Side-chain edits in a minibinder against a Streptomyces DUF4097 protein

The target is a DUF4097 domain-containing protein from Streptomyces, or possibly one domain of it: MPTFDTAKPVYASVILEVGTVRITASDRADTVVDVRPSTESRPADVRAAERTLVEYANGRLLVKGPKERSLFGRGSSVDVEIALPEGSHIDVTTSVADFGAAGRVGECEVKTSAGDVRVEWAGSARLHTGHGQVVVDRAEGPVDVTTASGGVQLGEIGGAAVIKNSNGPTEVGEVVGDLRVQASNGTITVGRALSDVSIRTANGAVEVGEVVRGGVVLETGIGRIDIGVREGTAAWLDVRTKAGTVRQALGTSEGPGDSGETVQVRGRTGAGDIVIHRV

The starting design is a minibinder of 91 residues: GKKIVSYTDDDGNKIEVEFDENGDIEKLKVDRKSGTREYKAEDEEDYGDDEAQDVIQEYMNALHYANERGDEQFLQGILRDMLRYFNKNIN

A model of the two together, with the target as the first chain:
């Protein structure tokens, strides 16, 4: 099990065809790499694990699995576990792998064709899976997520969030910076958005629990739109449904609130109700 | 038992994958207006240049993954994307 002295955060690069990648960031001054066959009784997995390159130099860790072509048979599969210092930067490229990072990492970039991606806490994240779920519990800065199919769950995002999720639900707890969501099918749910919001989907409900200021654009072809406006924020509404009803519970006597905050809400659905209320 | 999964796009083009009883892919079939391509596990595998072979391998890896998880929706998404790739890049 390769072990390296690493008093400072490292840059870790993992290139793996098939398997799993697990990162654990903690308060430590070393980095430990554990490479195992995904199935210990499969000789191909054992050979792939044995042929996985592990190198460290000048603050950079490289873990590179062997490349194989076995179009119709099951290829080899390798599980990689890395324990490293908090704030280390992560760059992972796989064909098919589940990825998980526990603890606080710095910049986190993950690209896979298939597999789930879970990040507990990052400085920033750029995450791409063709097919799989993407979960980020917490990010200090910007988050960029792309998936063709799967769920997206973002917890607390301290910067901007850009999400492209063609098929599947999208959930965002809180976003401090601007939020942009583009989807085709699936419900989009946002707890709190503190800056500009742009959400577009063809099919699915759009729910935003609380908006505070700035421009808010919510569009769906088929689905309801439900938006809460923070108490005390003045709201200018431009909402329209082609087949459904609009219900506004903000009151007509509201001018600019004592906070001085304003929000402009543009909502459009082709079929579905639009509900606007105070929170 | 033997499992066959297929996807047909709006133009009537079809892609089909067949898994054997062990979950290994045994056959891939692509039916388009331009013709039918059929690839079997026992045949020589040549899908074009090295880039095309790498892309097809990634899709095949994803199909194995989705099938092992029993994720039928995922299988459909992969086949859809794979057919789009064939339509753009492989005659």
């Amino acid at each position: 099990m390769p072990t390296f002295d690493t008093a400072k955060p490292v840059y870790a690069s993992v290139i793996l065809e098939v398997g799993t990648v697990r990162i654990t960031a903690s308060d430590r001054a070393d980095t430990v790499v554990d490479v195992r066959p995904s199935t210990e009784s499969r000789p191909a997995d054992v050979r792939a694990a044995e042929r996985t390159l592990v190198e460290y130099a000048n603050g950079r860790l490289l873990v590179k699995g062997p490349k194989e072509r076995s179009l119709f048979g099951r290829g080899s599969s390798v599980d990689v576990e890395i324990a490293l210092p908090e704030g280390s930067h992560i760059d992972v490229t796989t064909s098919v792998a589940d990825f998980g990072a526990a603890g606080r990492v710095g910049e986190c970039e993950v690209k896979t064709s298939a597999g789930d991606v879970r990040v507990e806490w990052a400085g920033s994240a750029r995450l791409h899976t063709g097919h799989g779920q993407v979960v980020v519990d917490r990010a200090e800065g910007p988050v960029d997520v792309t998936t063709a199919s799967g769920g997206v769950q973002l917890g607390e995002i301290g910067g901007a969030a850009v999400i492209k999720n063609s098929n599947g639900p999208t959930e965002v707890g809180e976003v401090v910076g601007d939020l942009r969501v583009q989807a085709s099918n699936g419900t989009i749910t946002v707890g709190r958005a503190l800056s500009d919001v742009s959400i577009r989907t063809a099919n699915g409900a759009v729910e935003v629990g609380e908006v505070v200021r700035g421009g808010v654009v919510l569009e769906t072809g088929i689905g309801r739109i439900d938006i809460g406006v923070r108490e005390g924020t003045a709201a200018w509404l431009d909402v329209r449904t082609k087949a459904g009803t609009v219900r506004q519970a903000l009151g007509t006597s509201e001018g600019p609130g004592d906070s001085g905050e304003t929000v402009q809400v543009r909502g459009r659905t082709g079929a579905g109700d639009i509900v606007i209320h105070r929170v | 038992g033997k499992k066959i999964v297929s996807y047909t796009d709006d133009d009537g083009n079809k892609i089909e994958v067949e898994f054997d009883e062990n979950g290994d892919i045994e056959k891939l079939k692509v039916d388009r207006k331009s013709g039918t391509r059929e690839y079997k596990a026992e045949d020589e595998e040549d899908y074009g240049d090295d880039e095309a072979q790498d892309v097809i391998q990634e899709y095949m890896n994803a199909l194995h993954y989705a099938n092992e998880r029993g994720d039928e929706q995922f299988l459909q998404g992969i086949l859809r994307d794979m057919l789009r790739y064939f339509n753009k890049n492989i005659n």

The site consists mostly of target loops. One carries hydrophobic Leu71 and Phe72 between positively charged Arg69 and Arg74. Others contribute Glu17, Val18, Ser95, Val96, Ser113, Ala114 and His131, while strands supply acidic Asp98 and Asp116. The binder meets this surface mainly with its first helix, helped by loops, a strand and its second helix.

Every effect on binding described here, like every structure, is predicted by computation and has not been measured. Each variant is compared with the working design, the best one so far, which at first is the starting design.

The variant Asp81→Gln, in the binder's second helix, comes out about level in the prediction. The aspartate hydrogen-bonds to target His131, whereas glutamine finds no lasting partner. Binder Asp71 takes up a hydrogen bond to the same histidine, which may offset the loss. The working design keeps Asp81.

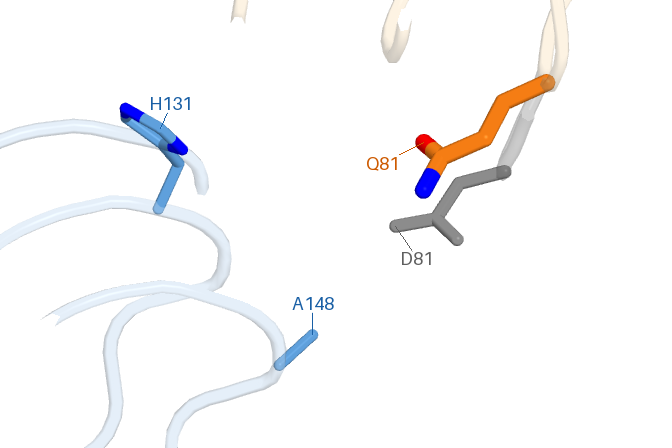
Binder Asp81→Gln is shown with the old side chain in gray, the new one in orange, and target His131 and Ala148 in blue. Throughout, dashed lines are the polar contacts of just the one model drawn; the text counts only contacts that most of the models share.

With Asn61→Trp, in the binder's first helix, predicted affinity increases greatly. Asparagine rests against target Val18 and Val96 and hydrogen-bonds to Ser95. Tryptophan gives up that bond and the Val96 contact, but spreads across target Glu17, Val18, Arg74, Gly75 and Ser95, while binder Glu58 now supplies a hydrogen bond to the serine. A broad aromatic ring can cover backbone and the carbon stretches of charged side chains, and this wider coverage probably explains the gain. Trp61 enters the working design.

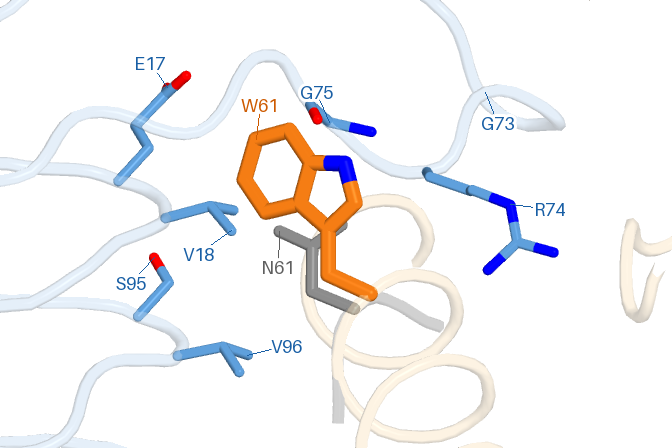
Binder Asn61→Trp is shown among target Glu17, Val18, Arg74, Gly75, Ser95 and Val96.

Asp54→Asn, also in the first helix, leaves predicted affinity about the same. The aspartate forms salt bridges with target Lys67 and Arg69, and its neutral counterpart only grazes the arginine. Salt bridges on a protein surface often contribute little because water competes for both charges, which may be the case here. The edit is not kept.

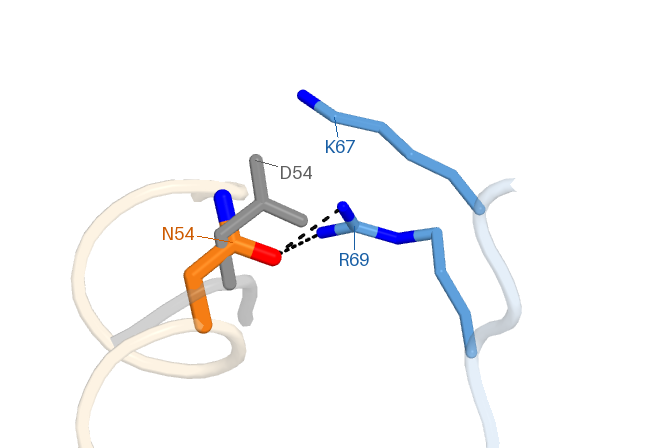
Binder Asp54→Asn is shown beside target Lys67 and Arg69.

Lengthening an acidic side chain in that helix, Asp50→Glu, makes no clear difference to the prediction. Either residue forms a salt bridge with target Arg69, so the extra carbon appears easy to accommodate. Elsewhere, binder Gln53 loses its hydrogen bond to that arginine, and binder His64 gains one to the backbone of target Phe72. Asp50 stays.

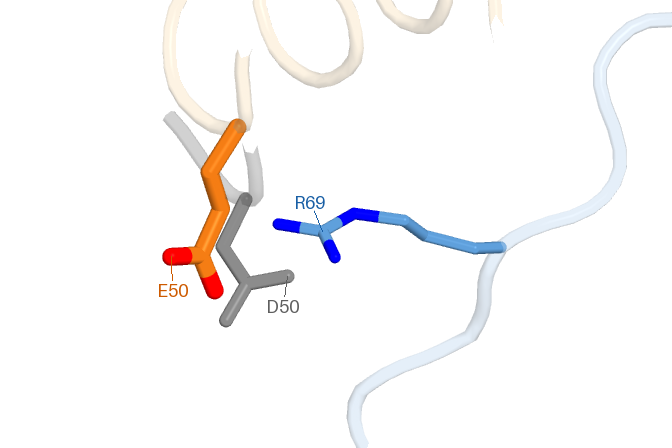
Binder Asp50→Glu is shown with target Arg69.

In a binder loop, Ala41→Gly roughly ties with the working design in the prediction. Alanine's methyl group touches target Phe72, and glycine loses most of that contact. Other binder residues, including Ile25 and Met60, also meet the ring, so the methyl may be dispensable. The working design is unchanged.

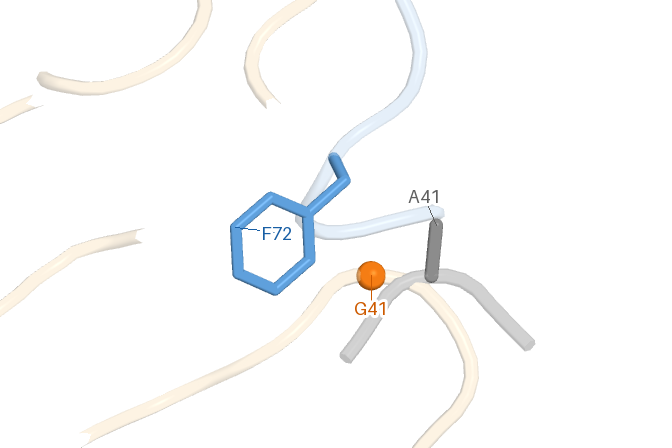
Binder Ala41→Gly is shown next to target Phe72.

The variant Gln57→Tyr, in the first helix, comes out far behind in the prediction. Glutamine hydrogen-bonds to the backbone of target Ser70 and Leu71 and leans on the leucine. Tyrosine bonds to the backbone of target Glu68 instead and lies along Arg69, Ser70 and Leu71. Meanwhile binder Asp50 and Gln53 lose their polar links to target Arg69, and the backbone of binder Gly23 loses its hydrogen bond to target Arg74. The rigid ring seems to disturb how this target loop sits on the binder, so Gln57 is retained.

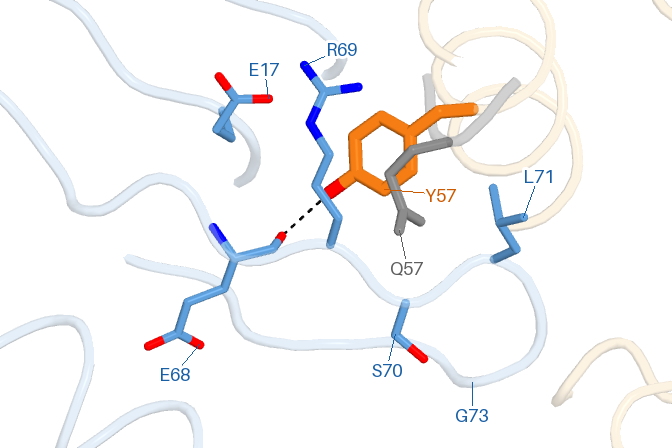
Binder Gln57→Tyr is shown with target residues including Glu68, Arg69, Ser70 and Leu71.

Phe74→Met, in the binder's second helix, comes out far ahead in the prediction. Phenylalanine contacts target Ala114 and His131, while methionine keeps only His131, so the local contacts alone do not explain the gain. Farther away, binder Gln57 now touches target Arg69, and binder Trp61 hydrogen-bonds to the backbone of target Gly73. Perhaps the slimmer, more flexible side chain lets the whole interface settle better. Met74 is carried forward with Trp61.

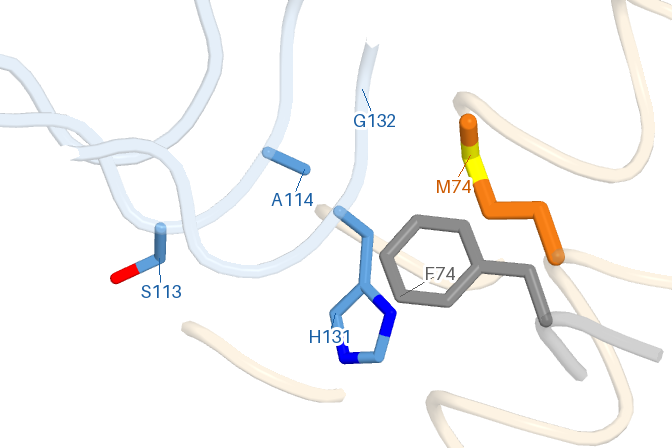
Binder Phe74→Met is shown near target Ser113, Ala114, His131 and Gly132.

With Ala62→Leu, in the first helix, predicted affinity decreases sharply. Alanine only brushes target Val96 and Ala114, whereas leucine presses against Ser113 and Ala114. Binder Gln57 shifts its contacts along the target loop, and binder Trp61 loses its bond to target Gly73. A likely reading is that there is little room here and leucine nudges the helix out of place. Ala62 remains.

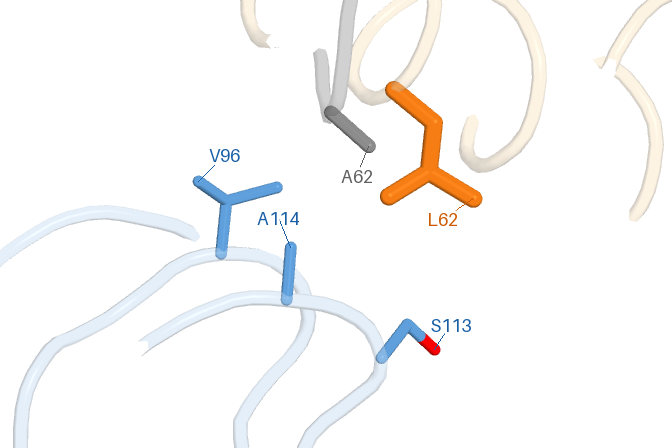
Binder Ala62→Leu is shown with target Val96, Ser113 and Ala114.

Ile4→Thr, in the binder's first strand, has no appreciable effect on predicted affinity. Neither the hydrophobic isoleucine nor the more polar threonine makes a lasting contact with the target, which fits the outcome. The edit is set aside.

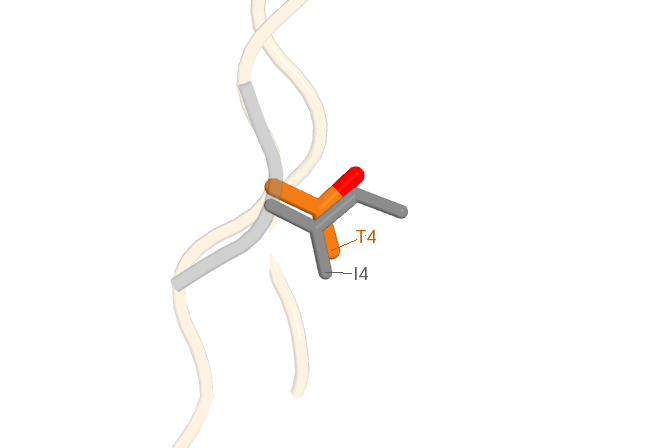
Binder Ile4→Thr is shown with no target residue near enough to draw.

Reversing a charge in the binder's first helix, Arg69→Glu, decreases predicted affinity. The arginine forms a salt bridge with target Asp116. Glutamate has no stable partner, and binder Y65's ring also loses contact with target Ala114. With target Asp98 nearby as well, the edit probably exchanges attraction for repulsion at an acidic patch. The binder keeps its Arg69.

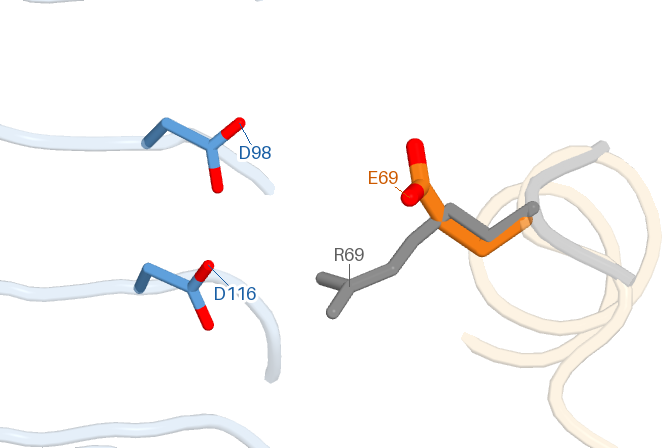
Binder Arg69→Glu is shown beside target Asp98 and Asp116.

The variant Gly48→Phe, in a binder loop, comes out ahead in the prediction. Glycine makes no sustained contact, but the new ring reaches target Leu71, and binder Gln53 and Gln57 also close in on that leucine. In exchange, binder Tyr47 loses contact with target Leu71, binder Tyr39 with target Phe72, and binder Asp54 gives up its salt bridge to target Arg69. Better burial of the hydrophobic leucine plausibly outweighs these losses. Phe48 joins Trp61 and Met74 in the working design.

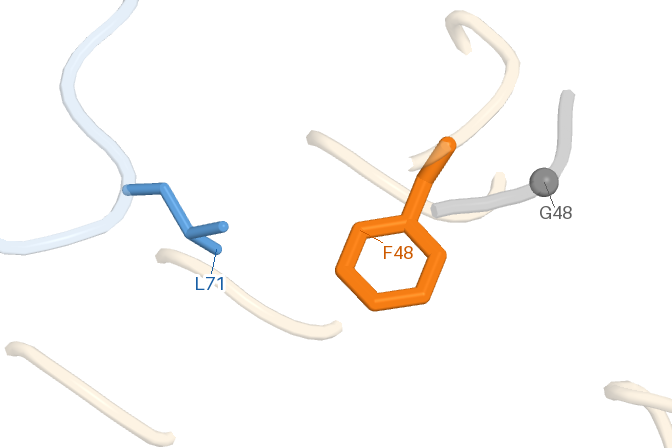
Binder Gly48→Phe is shown with target Leu71.

Predicted affinity holds about steady with Gln53→Phe, in the first helix. Glutamine already lies against target Arg69 and Leu71, and phenylalanine adds Ser70. Binder Asp54 regains its salt bridge, but binder Gln57 and Met60 lose touch with target Leu71. The ring appears to redistribute contacts without improving the overall fit, and it is not adopted.

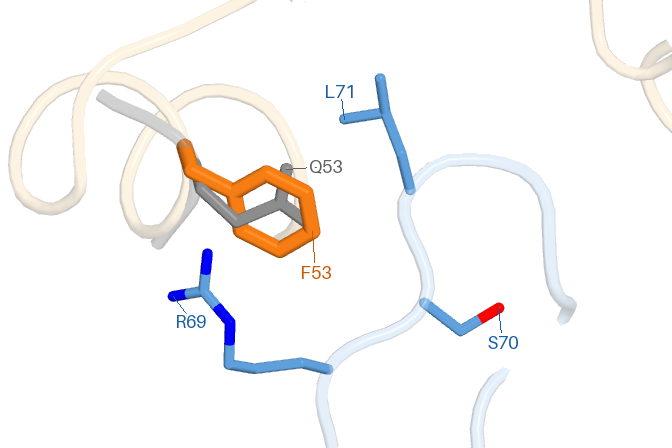
Binder Gln53→Phe is shown alongside target Arg69, Ser70 and Leu71.

Tyr47→Pro, in the loop beside binder Phe48, comes out roughly even in the prediction. In the working design the tyrosine only skims target Leu71 and Phe72, so removing it probably costs little. Proline sits against Leu71, but that contact brings no evident benefit. Tyr47 stays.

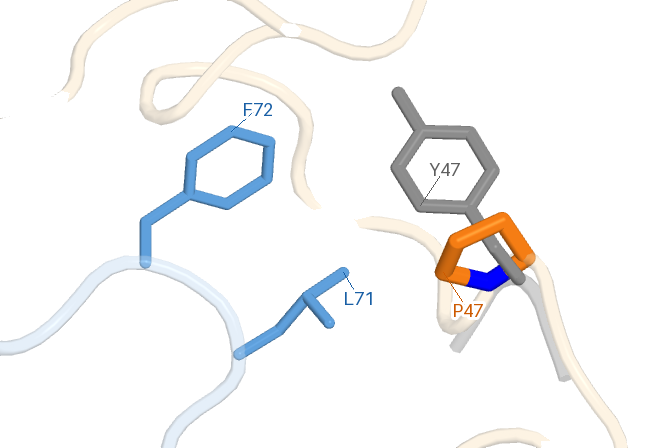
Binder Tyr47→Pro is shown near target Leu71 and Phe72.

Back in the first helix, Trp61→His falls behind in the prediction. Histidine preserves tryptophan's contacts with target Val18, Arg74 and Gly75, but no longer reaches Glu17 or Ser95. Its smaller, more polar ring probably covers too little of the patch, which suggests that being aromatic is not enough here. The working design keeps Trp61.

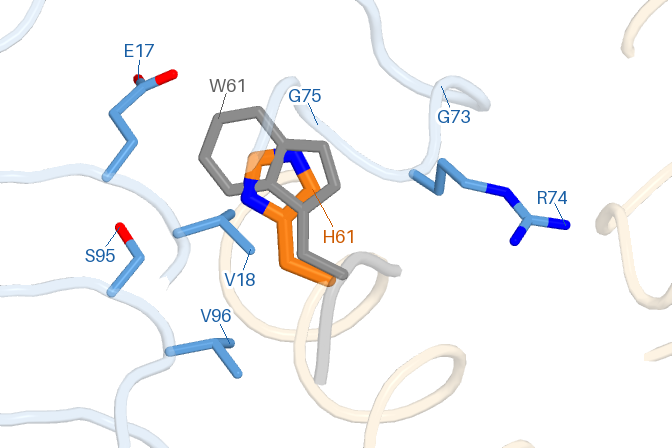
Binder Trp61→His is shown among target Glu17, Val18, Arg74, Gly75 and Ser95.

The binder loop edit Ala41→Arg leaves the prediction essentially unchanged. Arginine touches target Phe72 as alanine does, although binder Gln53 and Met60 lose contact with target Leu71 and binder His64 loses its bond to the target Phe72 backbone. Together with the glycine variant, this suggests a position tolerant of very different side chains. Ala41 is retained.

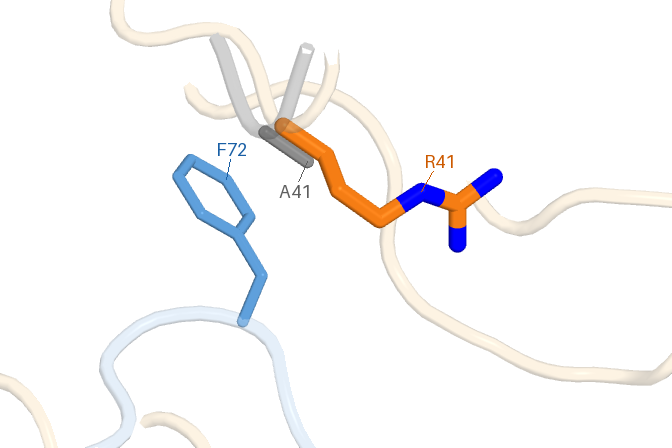
Binder Ala41→Arg is shown with target Phe72.

Trp61→Tyr, in the first helix, comes out about level in the prediction. Like tryptophan, tyrosine covers target Glu17, Val18, Arg74 and Gly75. It lacks the Ser95 contact but adds target Gly73 and a hydrogen bond to Glu17. Comparing asparagine, histidine, tyrosine and tryptophan suggests that this position favors a large aromatic side chain able to span from target Arg74 to Glu17. Trp61 remains in place.

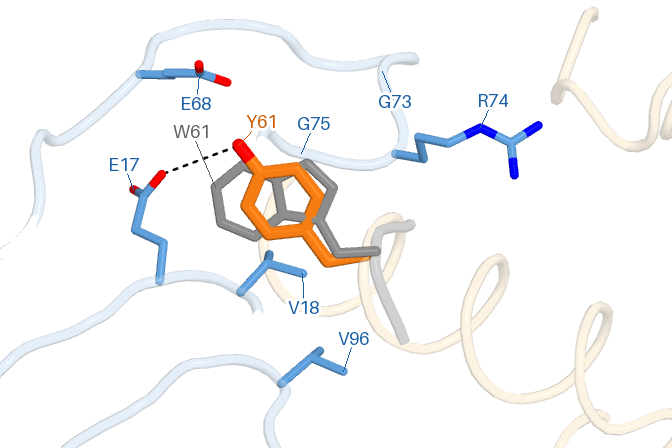
Binder Trp61→Tyr is shown among target Glu17, Val18, Gly73, Arg74 and Gly75.

The best design overall carries Gly48→Phe/Asn61→Trp/Phe74→Met and comes out far ahead of the start in the prediction, with a confidently modelled interface. Its sequence is: GKKIVSYTDDDGNKIEVEFDENGDIEKLKVDRKSGTREYKAEDEEDYFDDEAQDVIQEYMWALHYANERGDEQMLQGILRDMLRYFNKNIN

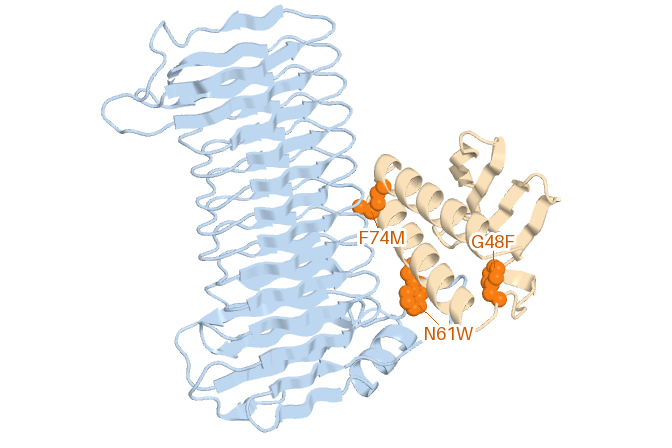
The whole final complex is shown with the target in pale blue, the binder in pale orange, and the side chains that differ from the start as orange spheres.

Against this target, the predictions favor a binder helix with a large aromatic residue at position 61, either tryptophan or tyrosine, over the target patch formed by Glu17, Val18, Arg74 and Gly75. They also favor hydrophobic cover for target Leu71 and Phe72, provided by binder Phe48 together with Ile25, Ile56 and Met60, and methionine over phenylalanine at binder position 74, beside target His131. Among polar residues, they support binder Gln57 bonding to the target loop's backbone and binder Arg69 facing target Asp116. Binder Glu58, His64, Tyr65 and Glu68 also line the modelled interface, but like Ile25, Ile56 and Met60 they are not varied, so their importance is untested.

The predictions argue against added bulk at binder positions 57 and 62, at least as tyrosine and leucine respectively, against a negative charge at 69, and against a smaller polar residue at 61. They are largely indifferent to the edits tried at binder positions 4, 41, 47, 50, 53, 54 and 81. Overall, they favor side chains that cover the target's nonpolar surface while leaving the first helix room to sit against its loops.